The target was a BspA family leucine-rich repeat surface protein from Mycoplasma mycoides.

Target sequence: MDEMFYGATNFDQDISNWNTENVKSMSGLFAGAENFNQSLNSWNVSKVTQMSYMFHEAKKFNQHLDKWNVSSVIDMESMFLSAESFNGKIDNWNVQNVNKLGEMFLSAVKFSQNLSKWKIKENVFENSRNIFNKTYGYEREVSEAWRRNK

Starting minibinder sequence: MRTYDQGRRKLPVLRRQALAVIEKARGLSVSTPEGQRLLRQFDELARQANQINRDHPDLPEAEELADELAVEIVQALQ

Predicted starting complex, target first:
Amino acid sequence: MDEMFYGATNFDQDISNWNTENVKSMSGLFAGAENFNQSLNSWNVSKVTQMSYMFHEAKKFNQHLDKWNVSSVIDMESMFLSAESFNGKIDNWNVQNVNKLGEMFLSAVKFSQNLSKWKIKENVFENSRNIFNKTYGYEREVSEAWRRNK
Amino acid sequence: MRTYDQGRRKLPVLRRQALAVIEKARGLSVSTPEGQRLLRQFDELARQANQINRDHPDLPEAEELADELAVEIVQALQ
Repeated sequence: MDEMFYGATNFDQDISNWNTENVKSMSGLFAGAENFNQSLNSWNVSKVTQMSYMFHEAKKFNQHLDKWNVSSVIDMESMFLSAESFNGKIDNWNVQNVNKLGEMFLSAVKFSQNLSKWKIKENVFENSRNIFNKTYGYEREVSEAWRRNK
Repeated sequence: MRTYDQGRRKLPVLRRQALAVIEKARGLSVSTPEGQRLLRQFDELARQANQINRDHPDLPEAEELADELAVEIVQALQ
């Protein structure tokens, strides 16, 4: 399901009933879908390994994703880059297998979820640049916790 | 020949190819092996159209195609 809705600026249809249980990649799926804001919390993403750019410039997207099992995901680079409205609950995600986090929340100006409980590989944290927007209120707490949680 | 004229000529071909794949996918689930095989074909065509959109951000036909294909693929899949 890579880039299926890329640049579909007017797309905002309810696809929550899709059966996604065997989908392995969602890279760029809603990138540039500027008006998309349908709930996806019912999606089974347990086999997905690629989520890079999934909501890049999805400017209106603001839905909780706390029911997602992301434990198979290895790439979250730029997943919410410029997702200007996003502040969904994702603090419970198991991200222990993620290898790329660069720019994940850069320009996600409303994102304020405290991610200090995430367990991040040390090499991933050291090698991932510009993860948070500069207005993110928990950056110091999260950075200290991620260094301890390896 | 201007670069965006090349992009404009490719979009009708990509649209025809993408709609043909969408018709083959009609009634399939995104979770089935056949559904996923057709989605990989669709993804390749979408990547080509999206490259034109990135290279020519002032070419509205690429955005219009993305909106059209999004509606058509959702109507086709289960």

All structures and changes in binding were computed, not measured.

The first trial combined N50D and L77S, and the model rated the variant much less likely to bind than the starting design. In binder helix 2, N50 had hydrogen-bonded to target E3 and lain against Y6, while the binder's loop residue L77 had covered target W18. The variant could not be placed reliably. A negative charge near E3 or the loss of nonpolar cover on W18 could each have been responsible.

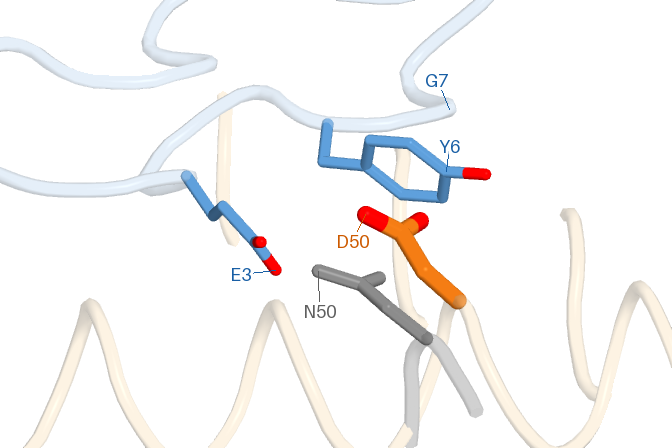
N50D, overlaid on the earlier design's pose near target E3, Y6 and G7, with the old side chain gray, the new one orange and target residues blue. Throughout, dashed lines are the polar contacts of just the one model drawn; a bond that most other predictions lack is treated as absent in the text.

A70F with Q78L also made predicted binding far less likely. In binder helix 3, A70 had sat against target F5 and F11, whereas the terminal Q78 had no stable contact. No dependable complex emerged, but a phenyl ring may have been too large for the space a methyl group had filled.

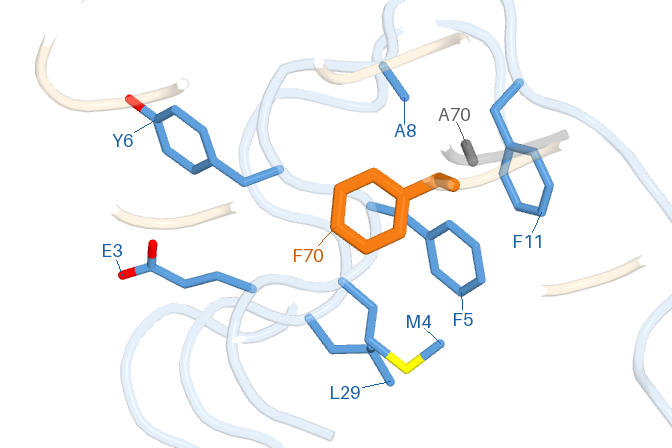
A70F, overlaid on the earlier design's pose, with target residues including F5, A8 and F11.

A66I, in helix 3, made the design much more likely to bind, by the model, and gave the current lead. Like alanine, isoleucine rested on target G7 and A8, and its branched side chain probably fitted this stretch of small residues more fully. Binder S31 gained hydrogen bonds to the target backbone at N19 and E21, and binder N50 exchanged its bond to target E3 for one to the Y6 backbone.

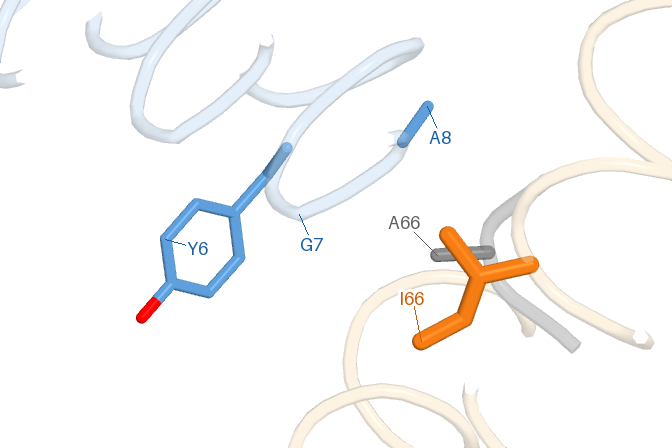
A66I beside target Y6, G7 and A8.

With V30P, the modelled likelihood of binding fell far below that of the current lead. The binder's loop valine had nestled among target M1, W18, T20 and V23, and the variant had no trustworthy placement. Proline restricts the backbone and removes an amide hydrogen, so it may have distorted the loop.

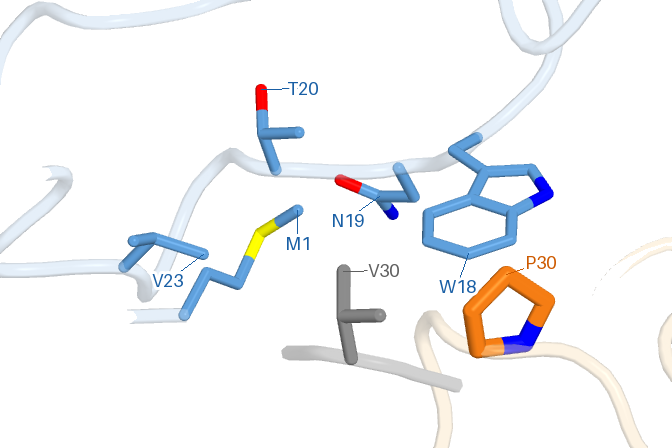
V30P among target M1, W18, T20 and V23.

Pairing V74F with L77F gave a design predicted to be much less likely to bind. Binder V74, in helix 3, had touched target F5, F11, Q13, I15 and W18, the last shared with binder L77. The model could not settle on a bound arrangement. Added rings plausibly crowded this already aromatic patch, although neither substitution was tested alone.

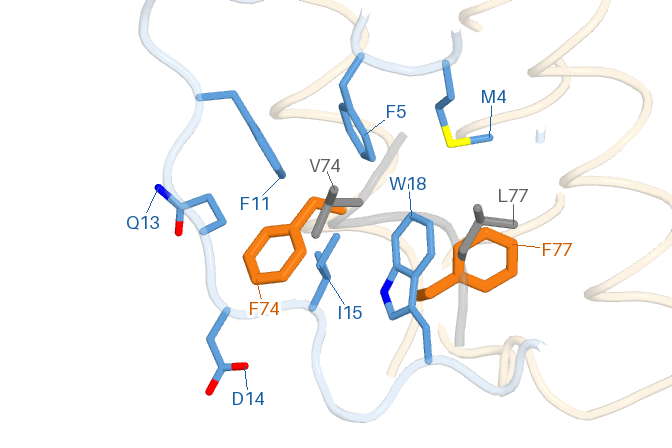
V74F and L77F near target F5, F11, I15 and W18.

S31Y and D67Q together sharply lowered the computed chance of binding. The binder's loop serine had hydrogen-bonded to the backbone of target N19, E21 and N22, and binder D67, in helix 3, to the backbone of target T9 and N10 and to the N10 side chain. The variant's position was uncertain, but longer side chains might have disrupted either close-fitting network.

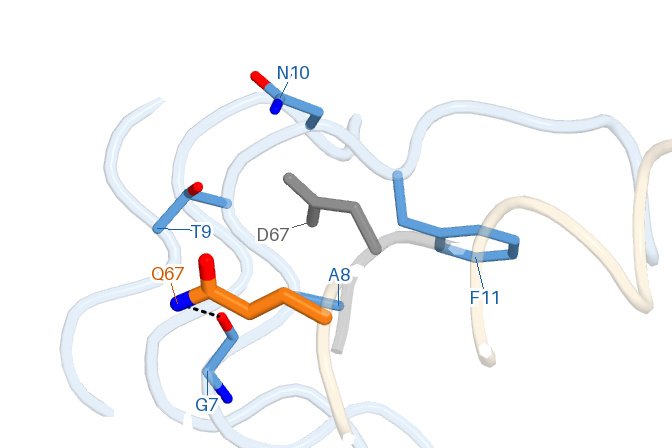
D67Q beside target A8, T9 and N10.

The loop substitution S29H left the design far less likely to bind, by the model. Serine had only grazed target N19, and no reliable complex was obtained with histidine. So slight a contact did not explain the result; the binder loop may have needed serine for its own shape.

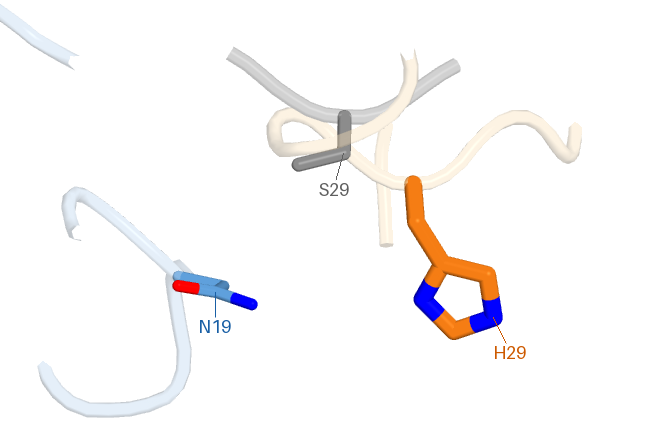
S29H next to target N19.

F42I, in helix 2, made binding less likely in the prediction. Phenylalanine had leaned on target M4, whereas isoleucine made no lasting contact, presumably because it had less reach. Contact with target W18 also shifted from binder V74 to I73.

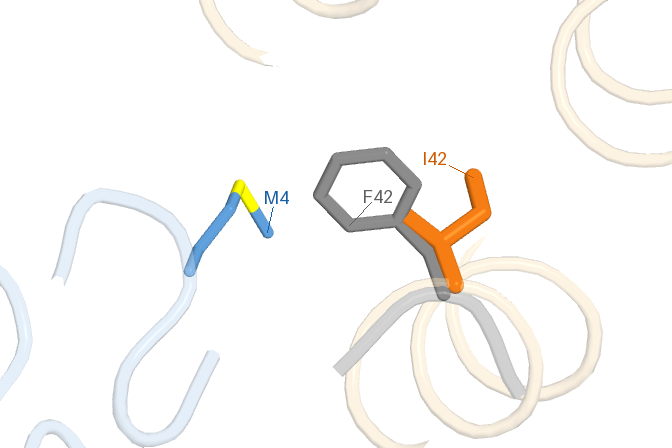
F42I with target M4.

S29V was judged by the model much less likely to bind than the current lead. It yielded no credible placement to compare with serine's glancing contact on target N19. Since both histidine and the smaller, nonpolar valine fared poorly, serine's compactness or backbone preferences may have mattered.

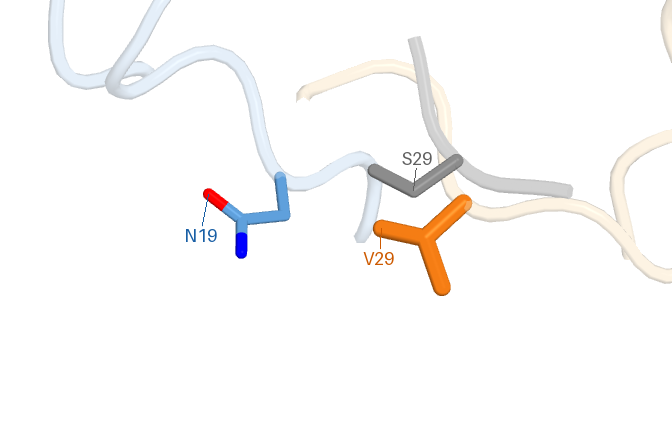
S29V next to target N19.

The helix 2 pair D43K and A46W made predicted binding far less likely. Binder K43 kept a hydrogen bond to the target D2 backbone, touched E3 and M4, and formed a salt bridge with E3. Binder W46 reached target A8, where alanine had only brushed E3 and M4. However, binder R47 lost its own salt bridge to E3, and binder Q36 and the S31 backbone lost hydrogen bonds to target N22. The new contacts appeared to come at the expense of established ones.

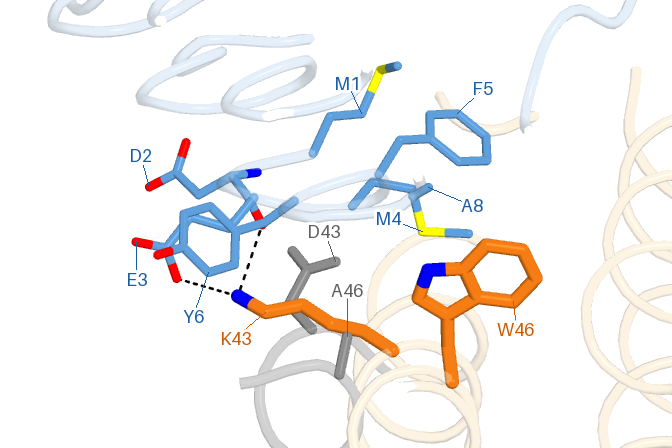
D43K and A46W with target D2, E3, M4 and A8.

With E63Q, in helix 3, the model found the design much more likely to bind, and the substitution joined A66I in the current lead. Glutamine preserved the hydrogen bond to target T9 and added one to the G7 backbone. An amide can donate a hydrogen bond to a backbone carbonyl, which a carboxylate cannot, and this probably accounted for the gain.

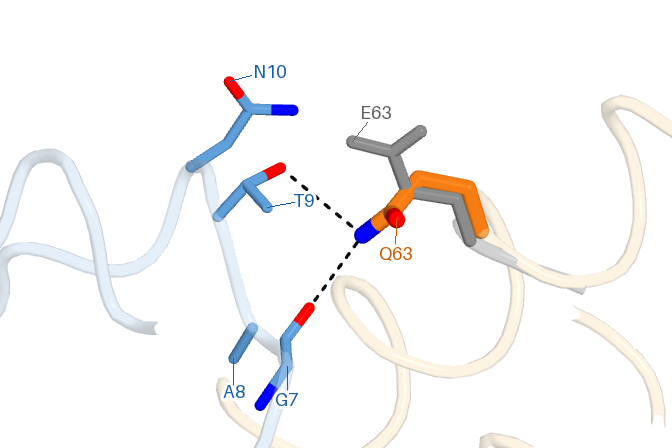
E63Q beside target G7 and T9.

A70G greatly reduced the modelled likelihood of binding. Glycine scarcely reached target F5 and F11, against which alanine had fitted, and the distant binder S31 lost hydrogen bonds to the backbone of target E21 and N22. Removing the methyl group probably left a gap and may also have loosened helix 3.

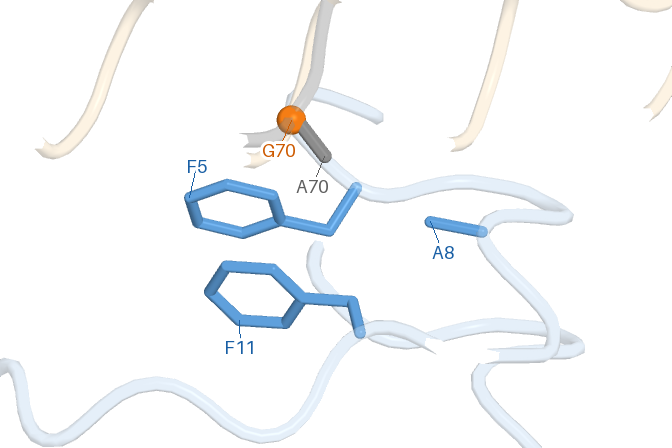
A70G facing target F5, A8 and F11.

The I66M variant was far less likely to bind, according to the model. Methionine retained contact with target G7 but not A8, and binder N50 lost its hydrogen bond to the target Y6 backbone. Isoleucine had thus outranked both alanine and methionine, suggesting that the site suited compact, branched bulk.

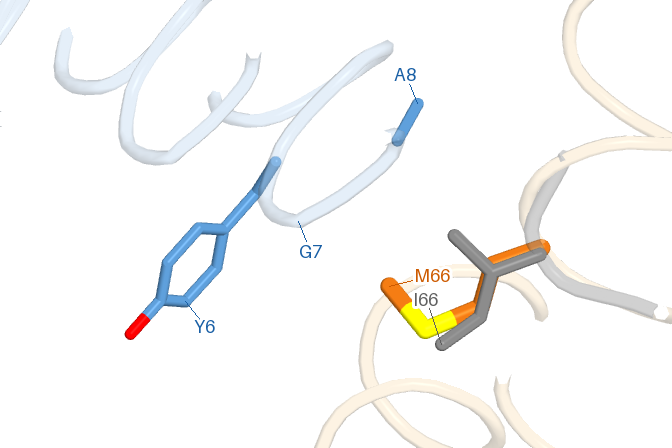
I66M beside target Y6, G7 and A8.

D43V combined with V74A made predicted binding more likely, and both were carried into the current lead. Binder V43 lay against target E3 instead of hydrogen-bonding to the D2 backbone, removing a negative charge beside these acidic residues. Binder A74 kept target F5 and F11 but gave up Q13, I15 and W18. Elsewhere, binder S29 gained a hydrogen bond to the target N19 backbone and the binder L77 backbone gained one to W18, while some packing was lost, including binder F42 on target M4. Less repulsion or a closer approach of helix 3 could have helped, but the trial did not separate them.

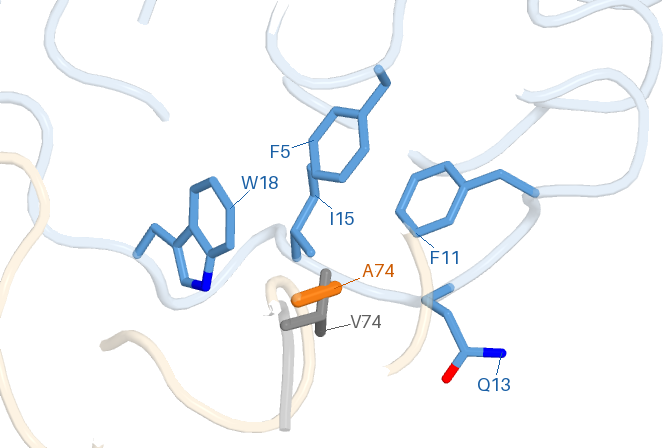
V74A with target F5, F11, Q13, I15 and W18.

When S29T and A74I were introduced together, the computed chance of binding dropped steeply. Binder I74 regained target Q13, I15 and W18, but T29 in the binder loop lost the hydrogen bond to target N19, and its neighbour S31 lost those to the backbone of target E21 and N22. The result was consistent with the earlier sensitivity of position 29, although bulk at 74 may have contributed.

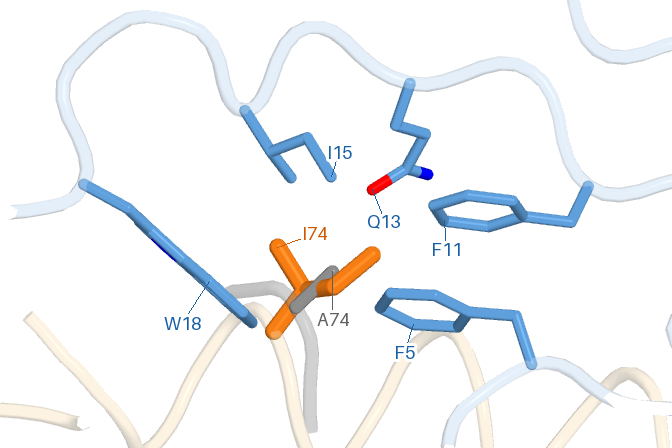
A74I with target F5, F11, Q13, I15 and W18.

S31D with F42Y left the design about as likely to bind, by the model, and neither was kept. Binder D31 replaced serine's bonds to the target backbone with bonds to the N19 and N22 side chains, but brought its charge close to target E21, so gains and costs may have cancelled. Binder Y42, like the phenylalanine in the current lead, only skimmed target M4.

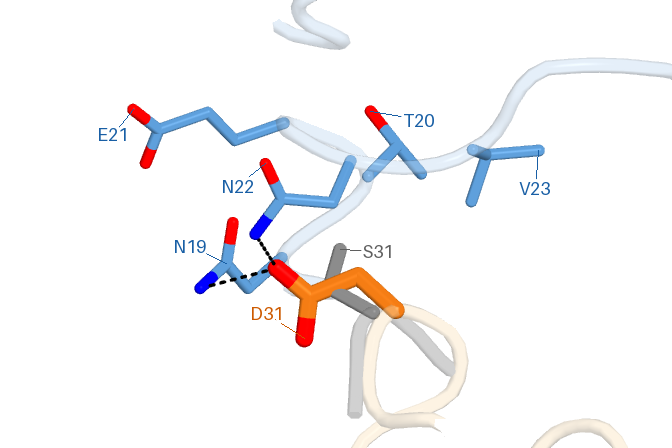
S31D among target N19, T20, E21 and N22.

S31Y paired with A74F was predicted to be much less likely to bind. Binder Y31 kept the hydrogen bond to the target N19 backbone but not those to E21 and N22. Binder F74 reached target Q13, I15 and W18 while losing F5. In the binder loop, S29 lost its bond to N19, and V30 came away from target M1 and W18. Either large ring could have pushed the loop out of place.

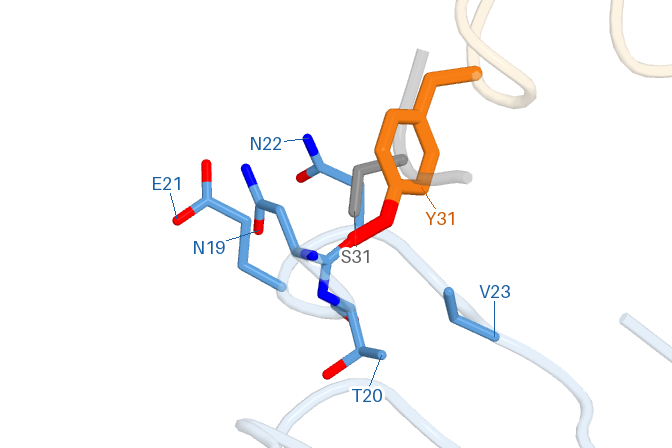
S31Y among target N19, E21, N22 and V23.

R2L with L39A made the design more likely to bind in the model, and both entered the current lead. Binder position 2, in a loop, had no persistent target contact with either side chain, and A39 in helix 2 touched target M4 as leucine had. The binder A74 backbone gained a hydrogen bond to target W18, but the contacts did not clearly explain the improvement or assign it to either substitution.

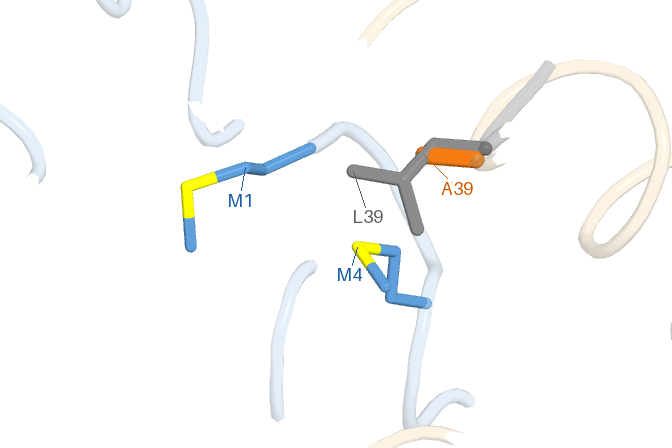
L39A near target M1 and M4.

The best design overall carried R2L, L39A, D43V, E63Q, A66I and V74A, and by the model it was far more likely to bind than the starting design, with a confidently predicted interface.

Final sequence: MLTYDQGRRKLPVLRRQALAVIEKARGLSVSTPEGQRLARQFVELARQANQINRDHPDLPEAQELIDELAVEIAQALQ

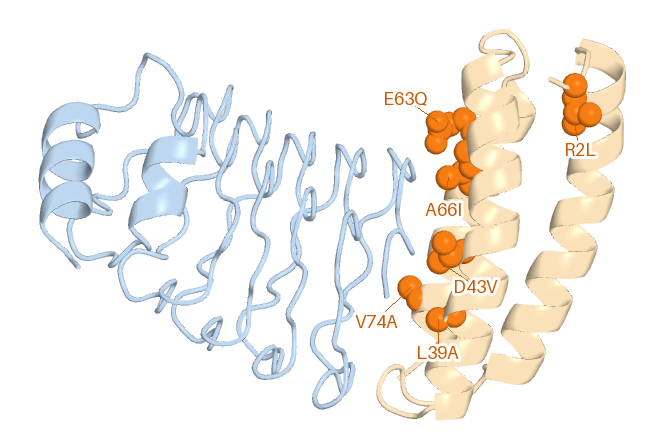
The final complex, with the target pale blue, the binder pale orange and side chains that differ from the start as orange spheres.

Taken together, the predictions favored a binder that met the target's N-terminal loops with compact side chains and hydrogen bonds to the backbone. The clearest evidence came from single substitutions in binder helix 3: a neutral amide at 63 for target G7 and T9, isoleucine at 66 against target A8, and alanine at 70 against target F5 and F11. In the binder loop, the favored residues were S29 and S31, bonding to the target backbone between N19 and N22, and V30, resting among target M1, W18, T20 and V23. Aspartate at 31 was tolerated in one pairing.

The modelled interface also retained binder D67 at target T9 and N10, binder N50 at target Y6, binder R47 at target E3, and binder I73 and L77 on the hydrophobic target residues M4, F5 and W18, although none was varied alone. Small nonpolar residues at binder positions 39, 43 and 74 were favored only within paired substitutions. The predictions argued against replacing binder S29, and against proline at 30, isoleucine at 42, methionine at 66 and glycine at 70. Less directly, they disfavored new aromatic rings at binder positions 31, 46, 70, 74 and 77, since every pair that included one was computed to be far less likely to bind.